# Mutating a nanobody against a DUF1801 domain-containing protein

Target, a DUF1801 domain-containing protein from a Microbacteriaceae bacterium: MRKLERDEAELYFDLIPKSQAEVLLDLRARLVKLAKAEEDLIISYQLPTIRVEGKNFLAFAAWKDFYSIYLLSGRLGEFIADELTQGDLDKSTLRFAWNERVTDKTLKLLIKAKKEELAAKAR

Starting nanobody (numbering is sequential along each chain): QVQLVESGGGLVQAGDSLRLSCAASGRTSSIQVMAWFRQAPGKEREFVAAILRIDGSTYYADSVRGRFTISKDNAKNTVNLRMNSLKSEDTAIYYCAATNPPLVDDDDFEDIIDYWGQGTQVTVSS

Computed backbone of the complex, before any changes:
């Protein structure tokens, strides 16, 4: 799968409960601003994804009992585990209960680590 | 949290078939993609095939499409790779791989893999 049409990308948020959509749309807006990401929502296999400099950067999803942020790197979780102050980290997946709002401090940590990883690979 | 153990490797002749299996144990309910990668001597590890948990969709590298088949057995938490019409170019260590995101990325899929097996050797002689 590549980039979905804009109408198809917006459908993801229409198909989940309104309260979950509000959490994830807030998360999306904060990620776009903090990472200076493209505003286009790219869904790879129905997964909302933030892109930076033409690369998949972070993805996220709603599940019944939690939402997830995906680092899209199996090694990256190990580098940030000691600095994380919220969420349930499993390798490259960070999970939050629906009532646990991910903080800007946490988002900045994820963004910084991800940008450093991508910069290292480009060299 | 998740352990992957490959089996079924060995020495075969070109044109033969071989079946690899990967048994997953531990916290396997969080895994959304299982895959096979391979690494030939002196080369980088490369994607071979993947299967998604949610709908059973399969994906193949061009070099193996039509010859290899990935399948899963949810009851045993195993994924299999049936390799037909083997060529000497298929000689490699084959790695089982698994990841939590329900995502198969065309470009950097190896980067999103959460769990790797130890690998099993497949050698195809002329």
């Amino acid at each position: 799968m590549r980039k979905l049409e804009r109408d198809e990308a917006e459908l993801y948020f229409d198909l989940i409960p309104k309260s979950q959509a509000e959490v994830l749309l807030d998360l999306r807006a904060r990620l776009v601003k903090l990472a200076k990401a493209e505003e286009d929502l790219i869904i790879s296999y129905q997964l909302p994804t933030i892109r930076v400099e033409g690369k998949n950067f972070l993805a996220f999803a709603a599940w019944k009992d939690f939402y997830s942020i995906y680092l899209l790197s199996g090694r990256l979780g190990e580098f940030i585990a000691d600095e994380l102050t919220q969420g349930d980290l499993d390798k490259s997946t960070l999970r939050f209960a629906w009532n646990e709002r991910v903080t800007d401090k946490t988002l900045k940590l994820l963004i910084k680590a991800k940008k450093e990883e991508l910069a290292a690979k480009a060299r | 949290q998740v352990q992957l153990v490959e089996s079924g490797g060995g020495l075969v002749q070109a044109g033969d078939s071989l079946r690899l299996s990967c048994a997953a144990s531990g916290r396997t309910s969080s895994i959304q993609v299982m895959a096979w990668f391979r690494q030939a001597p002196g080369k980088e590890r490369e994607f071979v095939a993947a299967i998604l948990r949610i709908d059973g969709s399969t994906y193949y590298a061009d070099s193996v499409r039509g010859r290899f088949t990935i399948s899963k057995d949810n009851a045993k938490n195993t994924v299999n790779l049936r390799m037909n019409s083997l060529k000497s170019e298929d000689t490699a260590i084959y790695y089982c791989a698994a990841t939590n995101p329900p995502l198969v990325d065309d470009d950097d899929f190896e980067d999103i893999i959460d769990y790797w097996g130890q690998g099993t050797q497949v050698t195809v002689s002329s």

All structures and binding outcomes here are computed predictions, not experimental measurements.

## D105G

D105G is predicted to leave binding essentially unchanged. Asp105, in the binder's CDR3, only grazes target Asn56, and glycine makes similarly faint contact with target Met1 and Tyr45. Removing a side chain so little engaged apparently costs little. The starting design remains the reference, the best design so far.

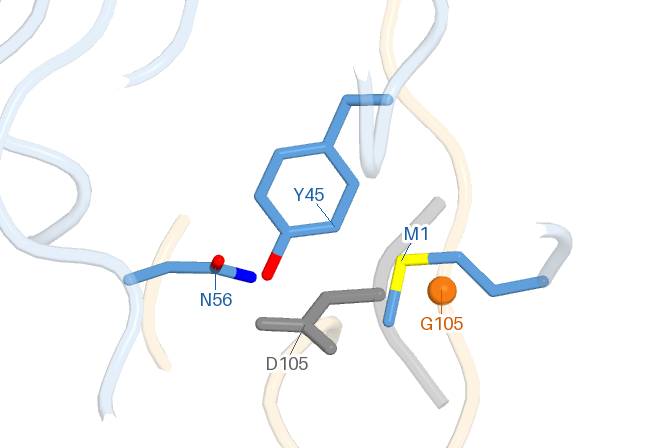
D105G near target Met1, Tyr45 and Asn56, with the old side chain gray, the new one orange and target residues blue. Dashes in these pictures mark polar contacts in a single prediction; the text counts only contacts that most of the models share.

## I54K

For I54K, predicted binding is higher. Ile54, in CDR2, has no consistent contact with the target, whereas lysine just reaches target Gln46. Elsewhere, binder Asp106 gains a hydrogen bond to the backbone of target Met1. The benefit may be indirect, since the lysine's own contact hardly explains it. This mutant becomes the reference.

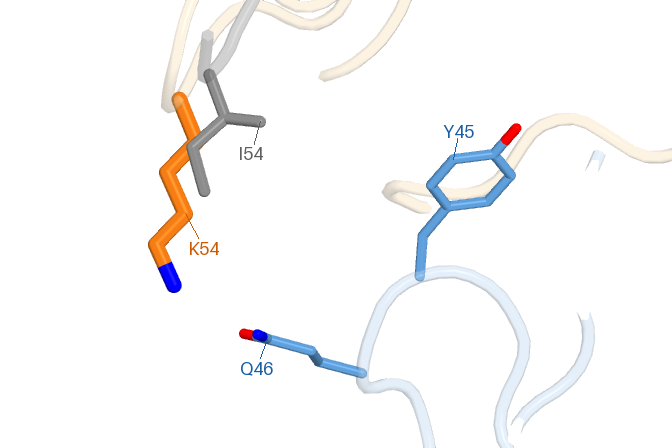
I54K with target Tyr45 and Gln46.

## I113N

The expectation is that I113N greatly weakens binding. Ile113, in CDR3, only brushes target Gly74, yet with asparagine the binder has no reliably modelled position on the target. So faint a contact cannot account for this. The hydrophobic side chain may instead support the fold of the loop, and it is retained.

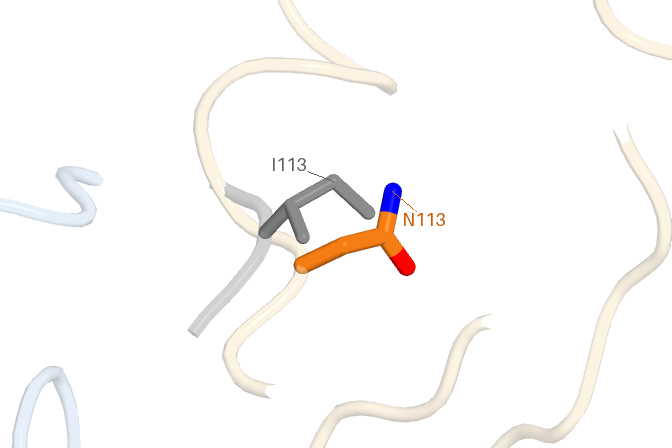
I113N, with no target residue close enough to be drawn.

## P102W

With P102W, the binder's predicted affinity falls sharply. Pro102, in CDR3, rests against Leu47, Trp63 and Tyr70, a hydrophobic patch on the target's strands. The tryptophan mutant yields no dependable complex. Its indole is probably too bulky for the space, and the loop also loses the backbone restraint of proline. The reference is unchanged.

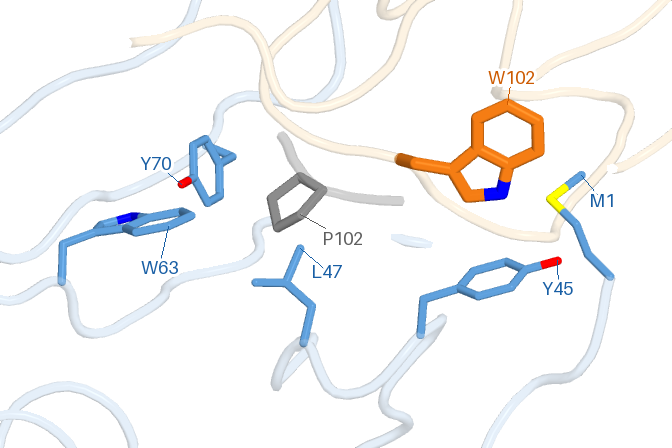
P102W overlaid on the reference pose, with target Met1, Tyr45, Leu47, Trp63 and Tyr70.

## Y59W

Y59W is predicted to leave binding about where it was. Tyr59, in CDR2, lies against target Met1, and tryptophan does the same. Either aromatic ring seems an adequate partner for the methionine, and the larger one finds nothing more to contact. Tyr59 stays.

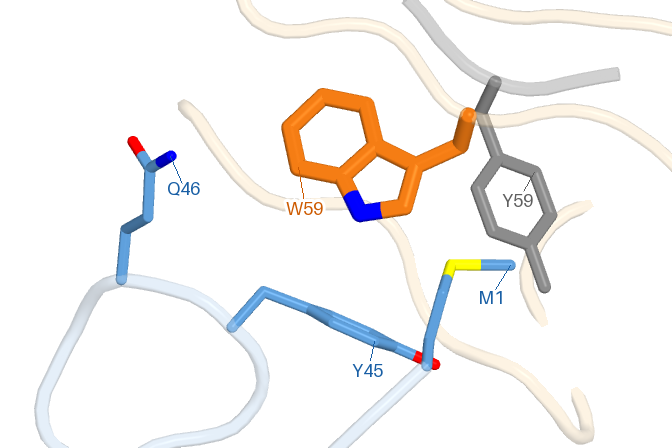
Y59W with target Met1, Tyr45 and Gln46.

## P102V

For P102V, predicted binding is much lower. Valine is hydrophobic and close to proline in size, but where proline fits against target Leu47, Trp63 and Tyr70, this mutant cannot be placed with confidence. Bulk alone therefore cannot explain both substitutions at 102. The likelier common cause is loss of the proline ring, which fixes the backbone while supplying a compact packing surface. Pro102 is kept.

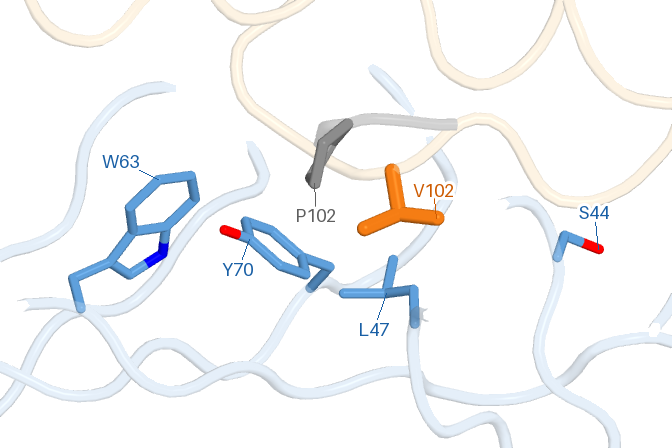
P102V overlaid on the reference pose, with target Ser44, Leu47, Trp63 and Tyr70.

## P101M

P101M is expected to weaken binding. Pro101, in CDR3, contacts target Tyr70. Methionine keeps that contact and extends to target Leu72, while binder Asp114 gains a hydrogen bond to the backbone of target Ser92. These additions do not explain a decline, which may instead reflect a less rigid loop. The mutation is discarded.

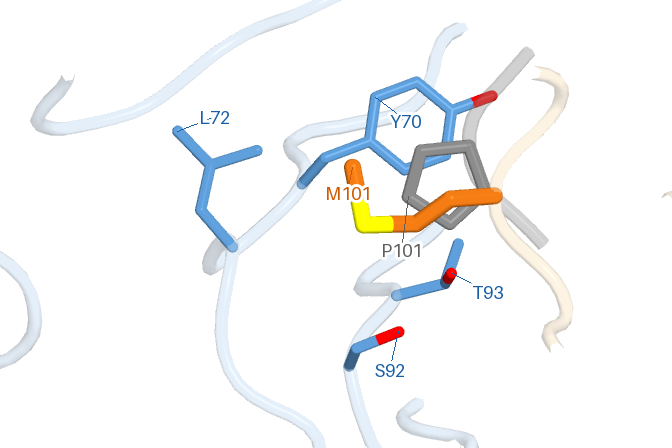
P101M with target Tyr70, Leu72, Ser92 and Thr93.

## V104N

When the binder carries V104N, its predicted affinity drops steeply. Val104, in CDR3, nestles against target Met1 and Tyr45, and with asparagine no convincing binding mode emerges. A polar amide is probably a poor substitute here, because it would shed water to meet largely nonpolar side chains. The reference keeps valine.

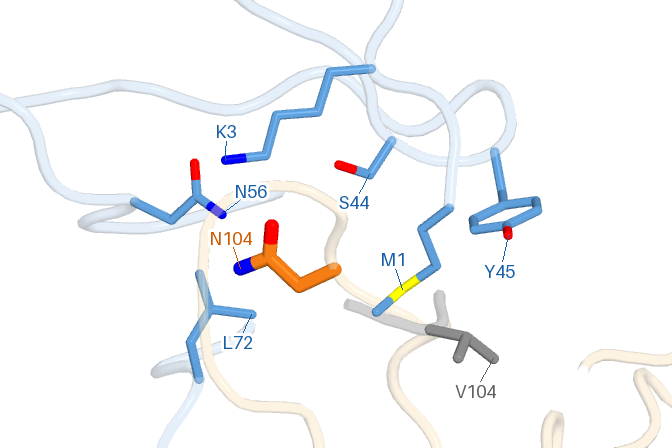
V104N overlaid on the reference pose, with target Met1, Lys3, Ser44, Tyr45, Asn56 and Leu72.

## D114S

D114S has no appreciable predicted effect on binding. Asp114, in CDR3, lies against target Lys91 and hydrogen-bonds to Ser92 in the same target loop. Serine preserves the Lys91 contact but gives up the hydrogen bond and the charge, suggesting that neither contributes much as aspartate presents them. The mutation is not carried forward.

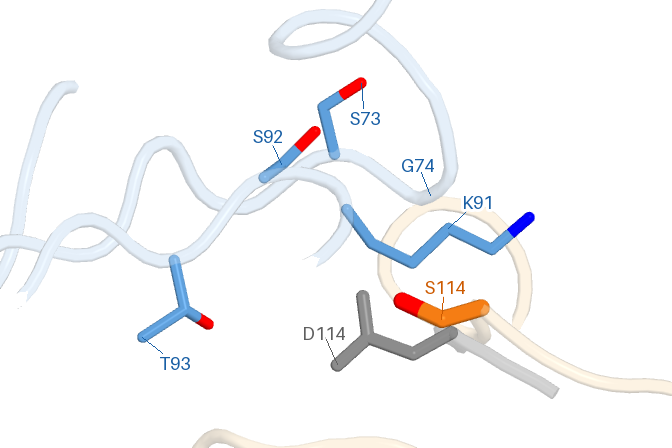
D114S with target Ser73, Gly74, Lys91, Ser92 and Thr93.

## D105G in the I54K background

For D105G in this background, predicted binding is steady. Binder Asp105 now forms a hydrogen bond to target Asn56, which glycine exchanges for a slight touch on target Met1. The bond seems dispensable, as often happens when water can satisfy the same polar groups. The reference still carries I54K alone.

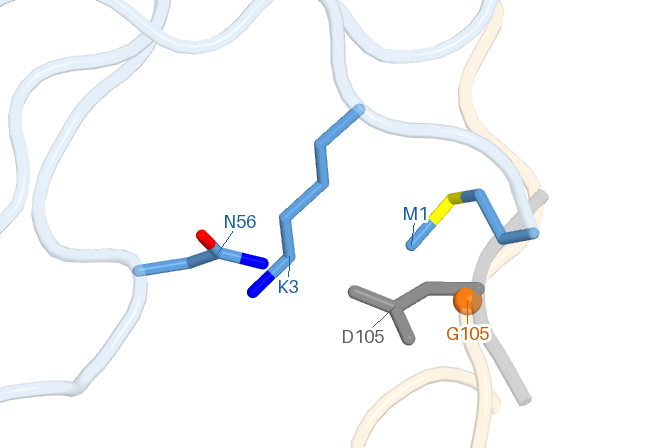
D105G with target Met1, Lys3 and Asn56.

## Y115W

The expectation for Y115W is that binding stays about the same. Tyr115, in CDR3, hydrogen-bonds to target Asp90 and leans on target Lys91. Tryptophan keeps only the Lys91 contact. Binder Asn100 also loses its hydrogen bond to Asp90, while gaining contact with target Thr93. Packing by a large aromatic ring may offset the lost bonds, but Tyr115 is retained.

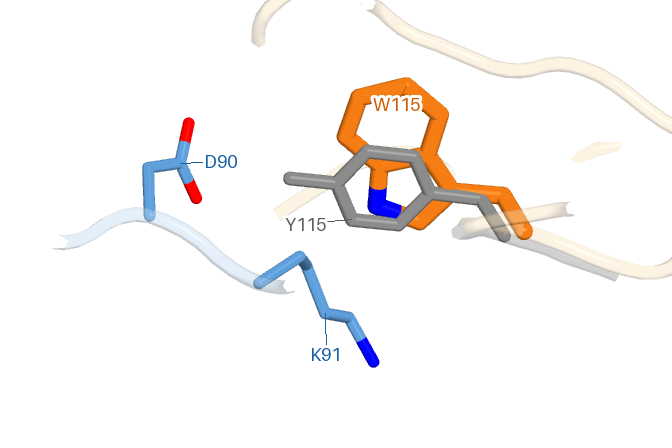
Y115W with target Asp90 and Lys91.

## D111F

With D111F, predicted affinity holds steady. Asp111, in CDR3, makes a salt bridge with Lys121 on a target helix and a backbone-to-backbone hydrogen bond with target Gly74. Phenylalanine preserves the backbone bond and lies against target Ser73, Glu117 and Lys121.

Binder Asp108 takes over the salt bridge, binder Asp114 gains a bond to the target Ser92 backbone, and binder Asp106 loses its bond to the target Met1 backbone. These exchanges appear to balance, and the reference stands.

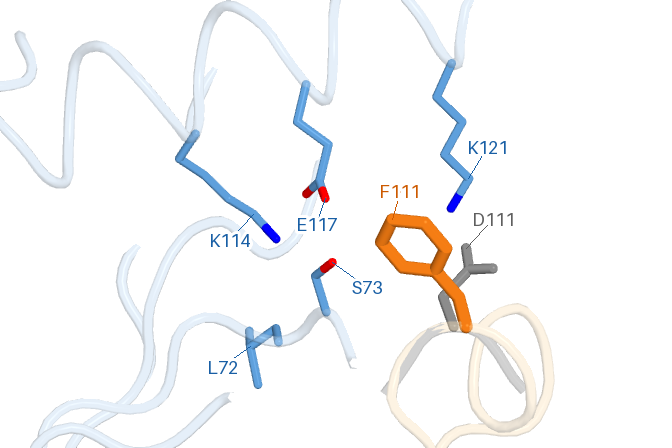
D111F with target Leu72, Ser73, Lys114, Glu117 and Lys121.

## D114E

D114E is predicted to strengthen binding greatly. Glutamate keeps the contact with target Lys91. Where aspartate bonds to target Ser92, the longer side chain hydrogen-bonds to the backbone of Ser92 and Thr93 and to the Thr93 side chain. The extra methylene probably brings the carboxylate within reach of these donors.

Binder Ser30 and Asn100 also gain hydrogen bonds to target Arg95, and Asn100 meets Thr93. The binder's Asp105 bond to Asn56 and Asp106 contact with Met1 are lost, apparently at little cost. I54K+D114E becomes the reference.

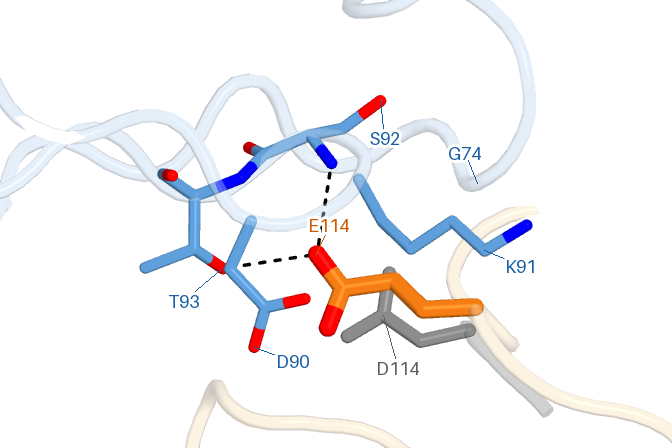
D114E with target Gly74, Asp90, Lys91, Ser92 and Thr93.

## E114N

For E114N, predicted binding is lower. Asparagine still touches target Lys91, but bonds to the backbone of target Ser73 in place of Ser92 and Thr93. Binder Ser30 and Asn100 trade their bonds to target Arg95 for bonds to target Asp90. Asn100 also leaves Thr93, and binder Asp105 regains target Asn56.

Aspartate, serine and asparagine are all shorter than glutamate, and aspartate shares its charge, so reach seems to be the deciding property. Glu114 is kept.

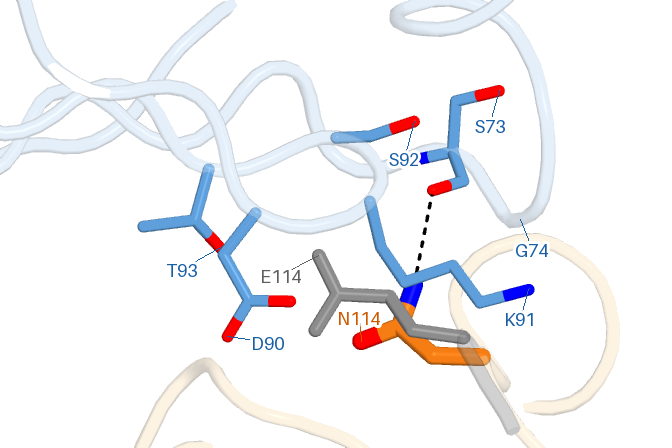
E114N with target Ser73, Gly74, Asp90, Lys91, Ser92 and Thr93.

## N100H

N100H is expected to strengthen binding. Asn100, in CDR3, hydrogen-bonds to target Asp90 and Arg95 and touches Thr93. Histidine preserves these interactions, adds a hydrogen bond to Thr93, and sets its ring against target Tyr70 and Asp90. An imidazole can donate and accept hydrogen bonds while offering a flat face, which plausibly suits this meeting of polar and aromatic residues. I54K+D114E+N100H becomes the reference.

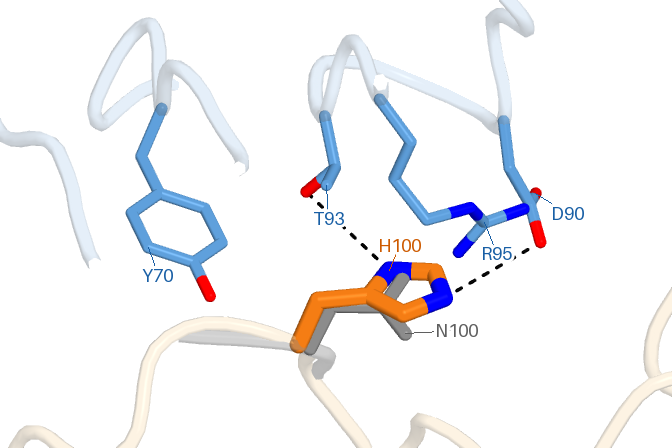
N100H with target Tyr70, Asp90, Thr93 and Arg95.

## P101V

With P101V, the binder's predicted affinity falls. Valine adds target Leu72 to the Tyr70 contact that proline makes. However, binder His100 loses its contact with Tyr70 and its hydrogen bond to target Thr93, and binder Tyr115 no longer presses against target Asp90. Proline may help hold these neighbors in place, and it is retained.

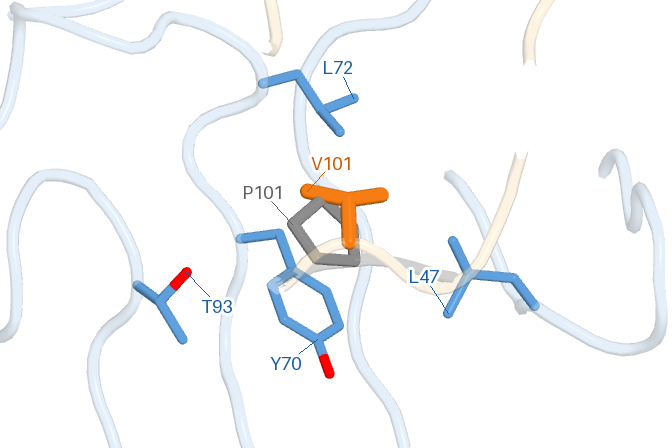
P101V with target Leu47, Tyr70, Leu72 and Thr93.

## P101L

P101L is predicted to weaken binding severely. Leucine likewise touches both Tyr70 and Leu72 on the target, and binder His100 again parts from Tyr70. The contacts do not explain why the penalty exceeds that of valine. Methionine, valine and leucine all reach Leu72 and all lower predicted binding, suggesting that proline's geometry matters more than added hydrophobic surface. The reference is unchanged.

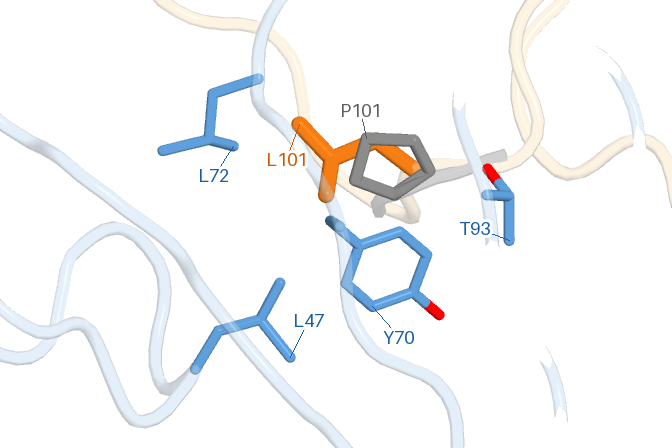
P101L with target Leu47, Tyr70, Leu72 and Thr93.

## Y115H

For Y115H, predicted binding is far lower. Histidine keeps the contact with target Lys91 but loses tyrosine's packing and hydrogen bond with target Asp90. Binder His100 also loses its contact with target Tyr70 and its bond to Thr93. Tryptophan gives up the Asp90 bond without a penalty, although in an earlier background, so the smaller, more polar ring may be the greater problem. Tyr115 stays.

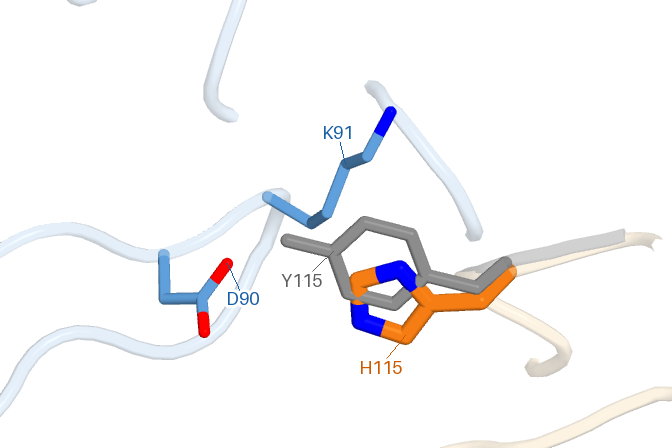
Y115H with target Asp90 and Lys91.

## The resulting design and the target's preferences

The best design is I54K+D114E+N100H, with a confidently modelled interface and much stronger predicted binding than the starting nanobody.

Final sequence: QVQLVESGGGLVQAGDSLRLSCAASGRTSSIQVMAWFRQAPGKEREFVAAILRKDGSTYYADSVRGRFTISKDNAKNTVNLRMNSLKSEDTAIYYCAATHPPLVDDDDFEDIIEYWGQGTQVTVSS

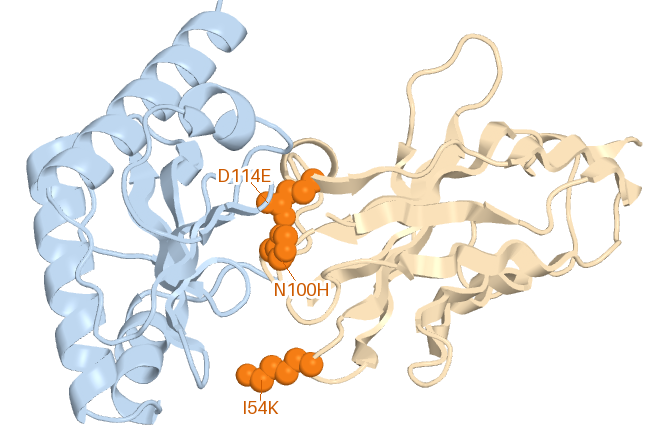
The whole final complex, with the target pale blue, the binder pale orange and the side chains that differ from the start as orange spheres.

The predictions favor a binder whose CDR3 serves two neighboring surfaces. On the hydrophobic surface formed by target Leu47, Trp63 and Tyr70, they favor proline at both binder positions 101 and 102, with Leu103 and Ile112 covering nearby target Tyr45 and Leu72. Valine at 104 and isoleucine at 113 are both strongly preferred to asparagine, even though Ile113 scarcely meets the target.

On the polar surface from target Asp90 to Arg95, they favor histidine at binder position 100 to combine packing with hydrogen bonding, glutamate at 114 to reach Ser92 and Thr93, and a large aromatic residue at 115 against Lys91. Lysine is preferred to isoleucine at 54, for reasons less clear. Binder positions 59, 105 and 111 tolerate the substitutions tried but gain nothing from them.

The changes to avoid, on these predictions, are replacing either proline, putting a polar amide at 104 or 113, shortening Glu114 and shrinking the ring at 115.